# Side-chain changes in a minibinder against a Bradyrhizobium AMP-binding protein

The surface this binder covers has an exposed strand edge at the target's N-terminus and, beside it, a largely hydrophobic patch formed by helices and nearby strands. The target is an AMP-binding protein from Bradyrhizobium, possibly just one domain of it.

Target sequence: MIISGDRRISYGDMHARIARAATGLRALGVQGGRPVGMMLRNDFALFEVVAASAALGSPVVPINWHLKAEEVGYILSDSGAGTLVCHADLLPQIRDGLPPDIKLLVVATPPEIAAAYGVTPALAAVPDGLTDWDRWRDT

Starting binder, 76 residues: MKKYRKKDPSKLKPGDSLTDLLLLLVGGKDKEDIETRVKLFENDDGEYLIILKNSDGSYTIADIRYDEDSDEIRIL

Structure prediction before any mutation:
């Protein structure tokens, strides 16, 4: 059992999430050594991205959550990452610097992380018009 | 501030949830895959700092608690 706050998943459920994430990421072009950017706190999604990228043979480019838009934009462009997985509350500080063709997958900031970092419900929610990681993974 | 000490990956127990999580993260099948890519630190509260080396030389860092009695992982 893997637990975050009040959320619980089995290893079987985690493996299923990883398989679906890998399929979706491959369809977005994360394959053949092309990296995926990751700007996530400790969450199920962090394990999902790391393990899915390993299954695809593609590197993860981890992005420190203290970094600002210009720094993040440079890292993504320099690494060749065409996809970014990011917690919702971190998006406002970087959004203006993202490469215009980046494929953005947004993870809703879960309640336990929101509480730990003082994140409002509005900032924790996936913005309208952007792709929700959990829904996208499961579709 | 809690005091962490290095945990030798050779002392991981096959089949427990901590070892299974580390294998999942490295995409590997055995302890050698963990030893190659992971630095692991533990404290007296059953908490672990996982430092995973990425191919570009950067690090992915995760914090978890492992309860040996329940065999459960809690993300911190």
């Amino acid at each position: 059992m893997i637990i975050s706050g009040d959320r619980r998943i089995s290893y079987g459920d985690m493996h299923a999430r990883i398989a679906r994430a890998a399929t979706g990421l491959r369809a977005l072009g994360v394959q053949g050594g092309r990296p995926v950017g990751m700007m996530l706190r400790n969450d199920f999604a962090l394990f999902e991205v790391v393990a899915a990228s390993a299954a695809l043979g593609s590197p993860v480019v981890p992005i420190n959550w203290h970094l600002k838009a210009e720094e993040v934009g440079y890292i993504l462009s320099d690494s060749g990452a065409g996809t970014l997985v990011c917690h919702a509350d971190l998006l406002p500080q970087i959004r203006d610097g993202l490469p215009p063709d980046i494929k953005l997958l947004v993870v809703a900031t879960p309640p336990e992380i929101a509480a730990a970092y003082g994140v409002t419900p509005a900032l924790a929610a996936v913005p309208d018009g952007l792709t929700d990681w959990d829904r996208w993974r499961d579709t | 501030m809690k005091k962490y000490r290095k945990k030798d990956p050779s002392k991981l127990k096959p089949g427990d949830s901590l070892t299974d999580l580390l294998l999942l993260l490295v995409g590997g099948k055995d302890k050698e895959d963990i030893e190659t890519r992971v630095k692991l630190f533990e404290n007296d509260d059953g908490e672990y700092l996982i430092i995973l080396k990425n191919s570009d030389g950067s690090y992915t860092i995760a914090d978890i608690r492992y309860d040996e009695d329940s065999d459960e992982i809690r993300i911190l």

The binder's first helix lies across target Y11, I18, F47, V50 and A51. Its fourth strand pairs with target M1 and I3, while its second and third strands reach target P62. Every structure here, and every gain, loss or neutral effect, is a computational estimate rather than a measurement. Each mutant carries one mutation and is compared with the working design, meaning the best sequence up to that point.

## The third strand and the helix near target F47

Within the binder, D63→N does not alter the predicted affinity for the target. Aspartate and asparagine at this third-strand position both only graze target N42. The charge seems to matter little at such a marginal contact, and D63 stays.

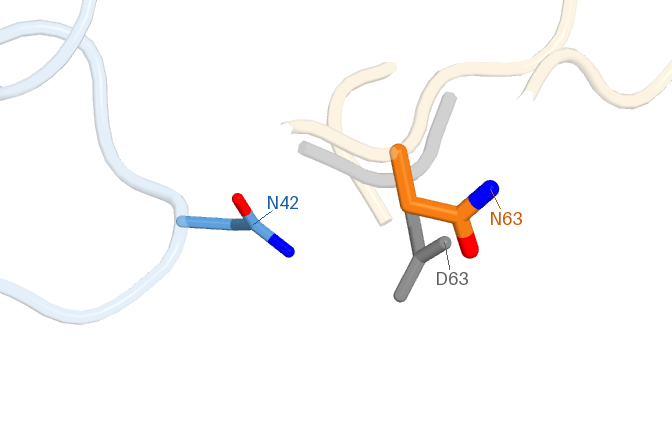
Binder D63→N beside target N42, with the old side chain in gray, the new one in orange and target residues in blue. In every panel, a dashed line is a polar contact in that particular model; the text follows the consensus of the predictions, so the two can differ.

The outcome of L25→M is a predicted gain in binding. Both side chains rest against target F47 and V50 from the first helix. Along the same helix, binder D20 gains a backbone hydrogen bond to target Y11, while binder S17 loses its hydrogen bond and packing there. The unchanged partners at position 25 don't explain the gain, though flexible, unbranched methionine may fit the hydrophobic surface more comfortably. M25 joins the working design.

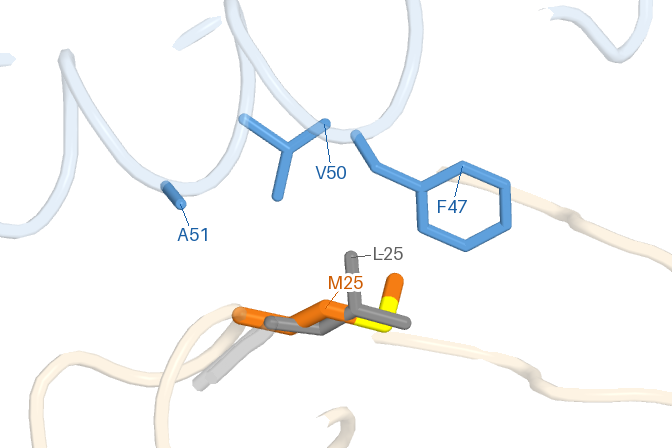
Binder L25→M with target F47, V50 and A51.

## The second strand near target V50

Here's what L52→F does to this binder: it lowers the predicted affinity. Leucine just brushes target V50, and phenylalanine makes no lasting contact with the target. A rigid ring may be hard to accommodate here, so L52 stays.

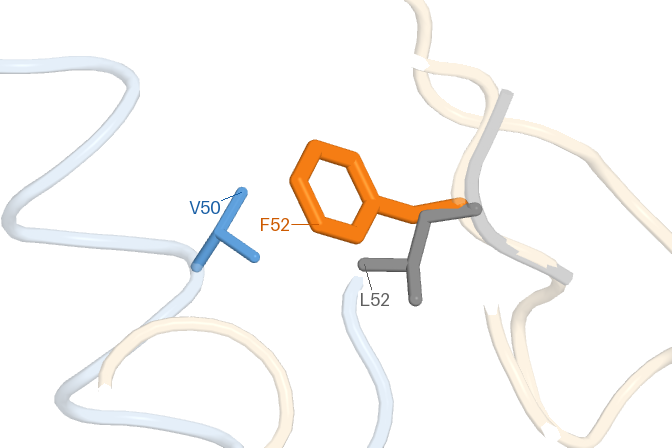
Binder L52→F with target V50.

The binder is next changed by L52→M, with no net effect on computed binding. Methionine sits more firmly against target V50 than leucine does, but the closer contact brings no advantage. A flexible side chain of similar size appears to be an acceptable substitute, and the working design keeps leucine.

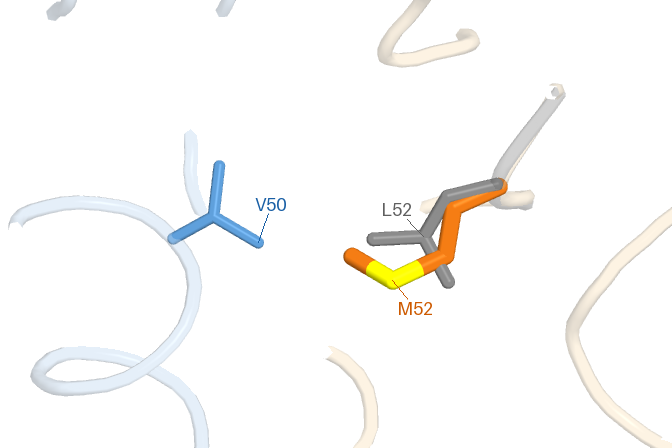
Binder L52→M with target V50.

## Around target Y11

Predicted binding by the I73→F mutant trails that of the working design. This fourth-strand position keeps its backbone hydrogen bonds to target M1 and I3, and the ring adds packing against target I2 and Y11. Binder D71 gains backbone hydrogen bonds to target M1 and Y11, and binder L24 reaches target H15.

However, binder D20 and L24 both lose their hold on Y11. My reading is that the ring competes with the helix for that tyrosine, so the new contacts come at the expense of existing ones. I73 is retained.

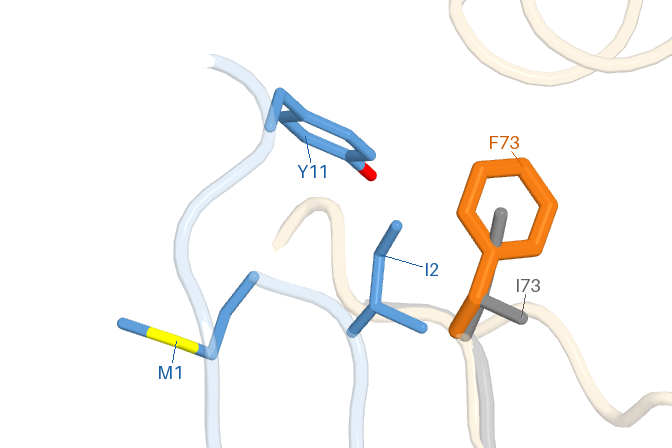
Binder I73→F with target M1, I2 and Y11.

Within the binder, S17→I increases the predicted affinity. In the working design, this helix serine has no persistent target contact, whereas isoleucine nestles against target M1, I2 and Y11. Binder L24 also picks up target H15, although binder D20 loses its backbone hydrogen bond to Y11 and binder E72 its packing against target I3.

Those three partners of I17 all offer nonpolar surface, which a small hydroxyl side chain does little to cover. Burying it is the likely source of the gain. I17 is carried forward alongside M25.

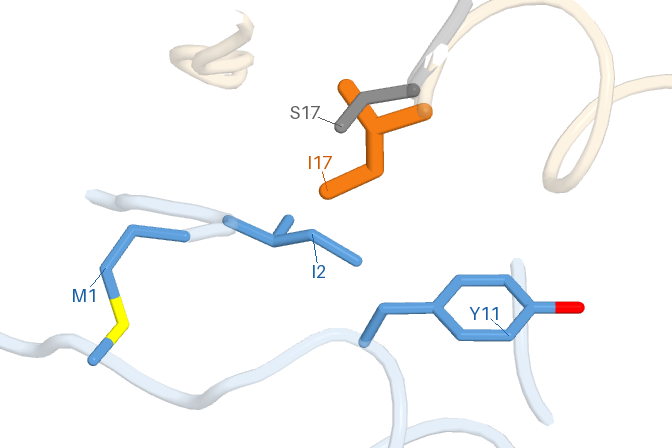
Binder S17→I with target M1, I2 and Y11.

## The second strand near target V50, V60 and P62

The outcome of N54→S is a loss of predicted binding. Asparagine lightly touches target V60 and P62. Serine instead forms a hydrogen bond to the V60 backbone, as does binder S58. Binder E72 regains target I3, and the backbone hydrogen bond to target N42 passes from binder L76 to D63.

These contacts don't clearly explain the loss. Remember that a polar group gives up bonds to water when it binds, so an extra hydrogen bond need not be a net benefit. N54 stays.

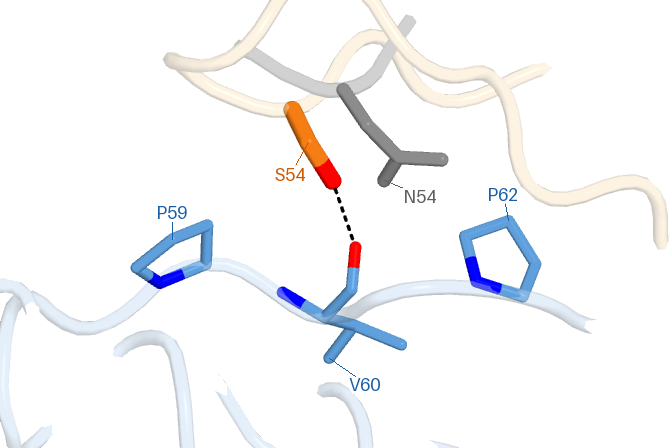
Binder N54→S with target P59, V60 and P62.

Here's what L52→G does: it sharply lowers the predicted affinity. The light contact with target V50 disappears, and binder S58 comes away from target P62. The N42 hydrogen bond again moves from binder L76 to D63, while binder D56 and E72 pick up target P59 and I3, respectively.

That is a large penalty for a residue with so little target contact. Glycine leaves a gap and is a poor strand former, so L52 may mainly support the binder's own fold. With methionine tolerated and phenylalanine disfavored, the position seems to want a medium-sized, nonaromatic hydrophobic side chain. Leucine remains.

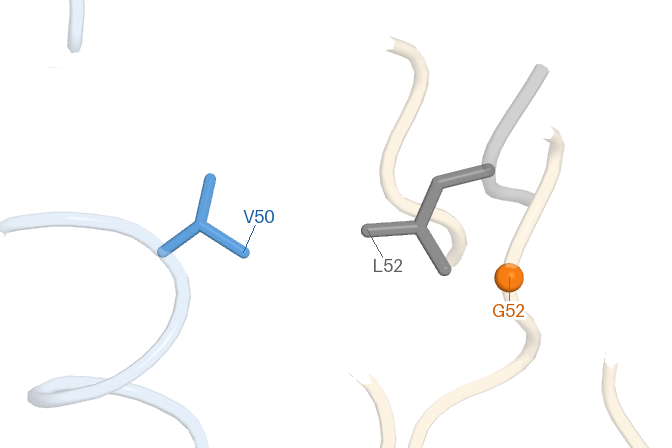
Binder L52→G with target V50.

## The target's N-terminal strand and adjoining helix

Changing the binder by R74→M has no net effect on modelled binding. In the fourth strand, arginine lies against target I3 and hydrogen-bonds to the backbone of target G5. Methionine cannot make that bond and only skims I3. The arginine's contacts therefore seem to contribute little overall, but with nothing gained, R74 is kept.

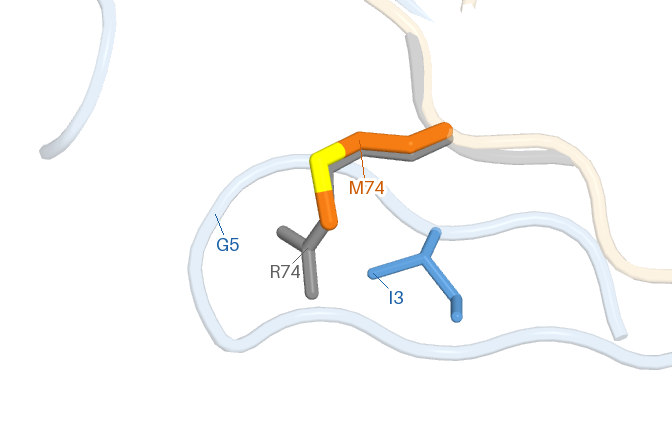
Binder R74→M with target I3 and G5.

Predicted binding by the D20→N mutant resembles that of the working design. Both residues lean on target Y11 from the helix, and binder E72 regains contact with target I3. Aspartate and asparagine are nearly the same shape, which suggests that this contact doesn't depend on the negative charge. D20 stays.

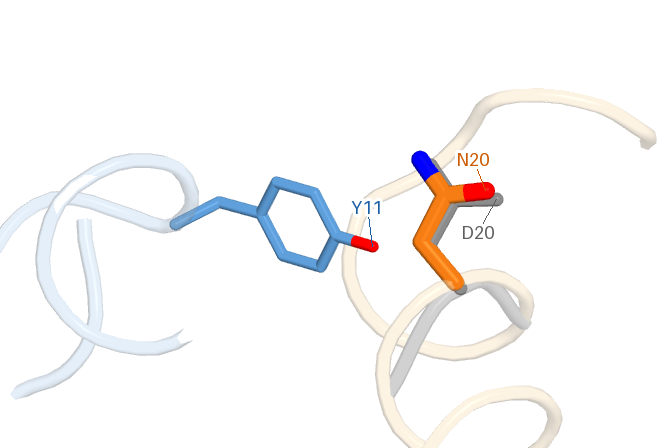
Binder D20→N with target Y11.

## The F47 patch and the binder's second strand

Within the binder, A62→V leaves the predicted affinity about where it was. This third-strand alanine contacts target F47. Valine keeps that contact and adds target N42, while binder E72 again reaches target I3. There appears to be room for two more methyl groups but little reward for them, perhaps because the added partner is polar. Alanine is retained.

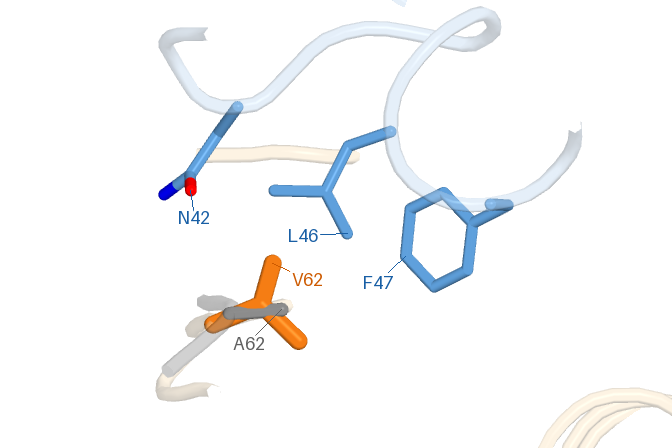
Binder A62→V with target N42, L46 and F47.

The outcome of L21→S is a large loss of predicted binding. Leucine presses against target F47 from the helix. With serine, the complex can't be modelled with any confidence, so there are no reliable new contacts to compare. A plausible inference is that a small polar residue removes an important piece of the hydrophobic interface, and possibly of the binder's own packing. L21 stays.

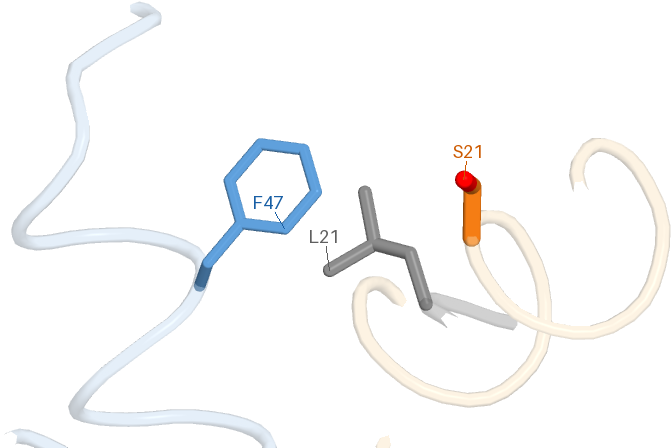
Binder L21→S with target F47.

Here's what Y48→W does: it keeps the predicted affinity essentially unchanged. Neither aromatic residue at this second-strand position holds a contact with the target. The only new interaction is a hydrogen bond between binder D63 and target N42. A larger ring away from the interface seems to have little to offer, and Y48 is kept.

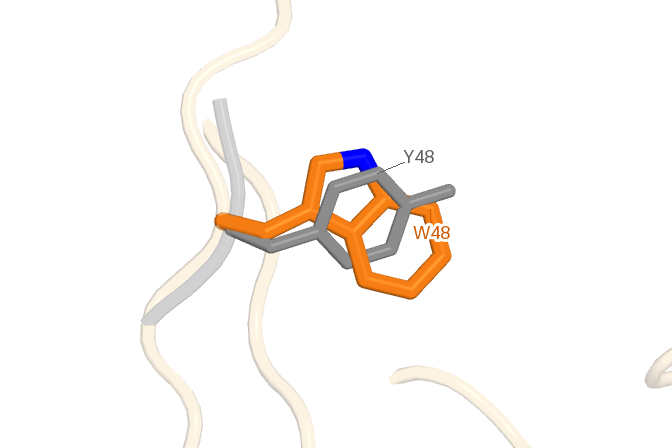
Binder Y48→W, with no target residue near enough to be drawn.

## The target's Y11, H15 and I18 face

The binder is changed by L24→F, and what follows is a severe impairment of computed binding. Both side chains reach from the helix to target Y11, H15 and I18, so the identity of the partners doesn't account for the drop. The likeliest explanation is fit: a wide, flat ring may crowd a site that suits leucine. L24 remains.

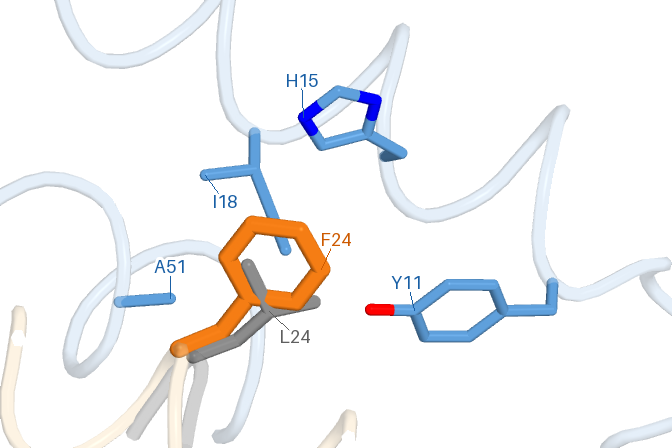
Binder L24→F with target Y11, H15, I18 and A51.

## The target surface around M38, L46 and N42

Predicted binding by the T60→K mutant falls far behind that of the working design. The binder's third-strand threonine lightly touches target M38, L46, V50, V60 and P62, and lysine holds on to none of them. Binder S58 also loses P62. Binder L76 gives up its hydrogen bond to target N42, bonding instead to the target G5 backbone and contacting target E112 and I113.

All five of the threonine's neighbors are nonpolar. A long, charged side chain probably can't be buried among them and disturbs how the sheet sits. T60 stays.

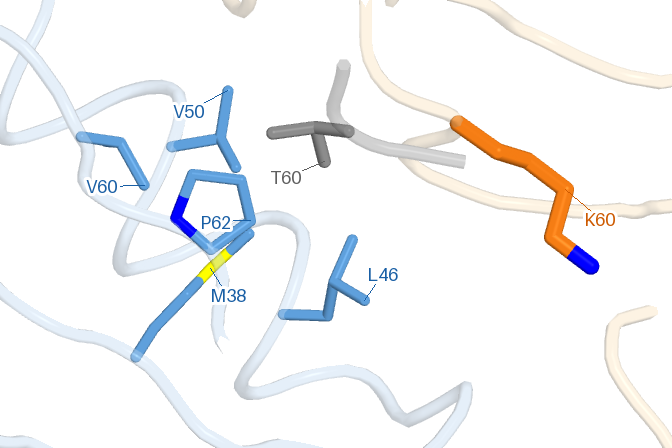
Binder T60→K with target M38, L46, V50, V60 and P62.

Within the binder, I75→V decreases the predicted affinity. This fourth-strand isoleucine contacts target I2, S4, N42, D43, F44 and F47, and its backbone pairs with target I3. Valine keeps the pairing and most of those neighbors but no longer reaches I2 or S4.

Binder V75 and D63 gain backbone hydrogen bonds to N42, binder L76 switches from N42 to target G5, and binder E72 regains I3. These shifts apparently don't make up for a pocket left one carbon short of full. I75 is retained.

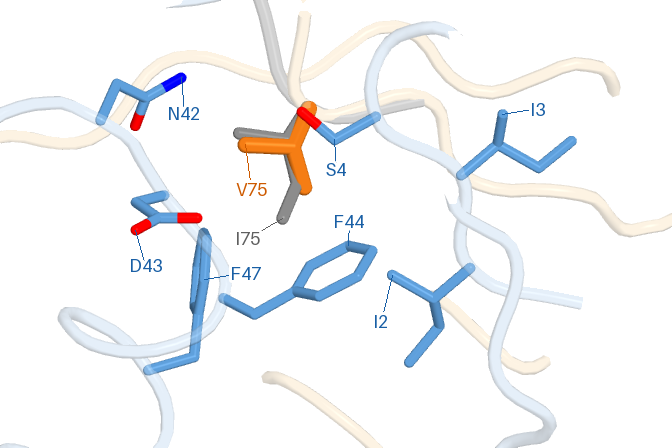
Binder I75→V with target I2, I3, S4, N42, D43, F44 and F47.

## What this target wants from a binder

The best design overall combines L25→M and S17→I. It is predicted to bind far better than the starting binder, and its interface is modelled with confidence.

Final sequence: MKKYRKKDPSKLKPGDILTDLLLLMVGGKDKEDIETRVKLFENDDGEYLIILKNSDGSYTIADIRYDEDSDEIRIL

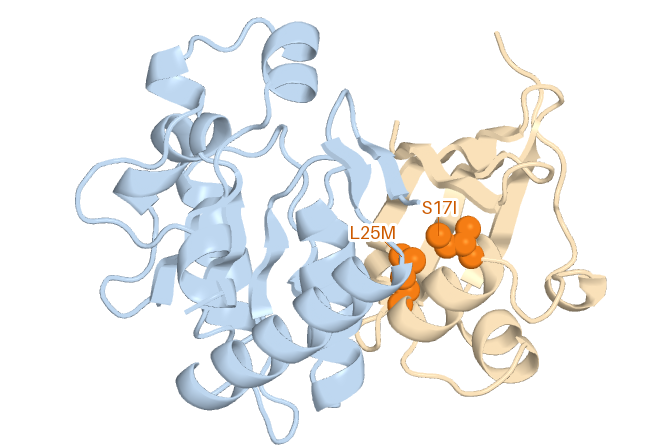
The whole final complex, with the target in pale blue, the binder in pale orange and the side chains that differ from the start as orange spheres.

The predictions favor a helix with a nonaromatic hydrophobic face. That means binder I17 against target M1, I2 and Y11, L21 against F47, L24 against Y11, H15 and I18, and M25 against F47 and V50. They also favor a fourth strand that pairs with the target's N-terminal strand, with isoleucine at binder 73 and a pocket-filling isoleucine at 75.

Light contacts can matter too. The models prefer leucine or methionine at binder 52, asparagine over serine at 54, and compact threonine over lysine at 60. They are indifferent to the substitutions tried at binder 20, 48, 62, 63 and 74.

On these predictions, avoid phenylalanine at binder 24, 52 and 73, avoid shrinking 21, 52 or 75, and keep long charged side chains out of the nonpolar patch facing binder 60.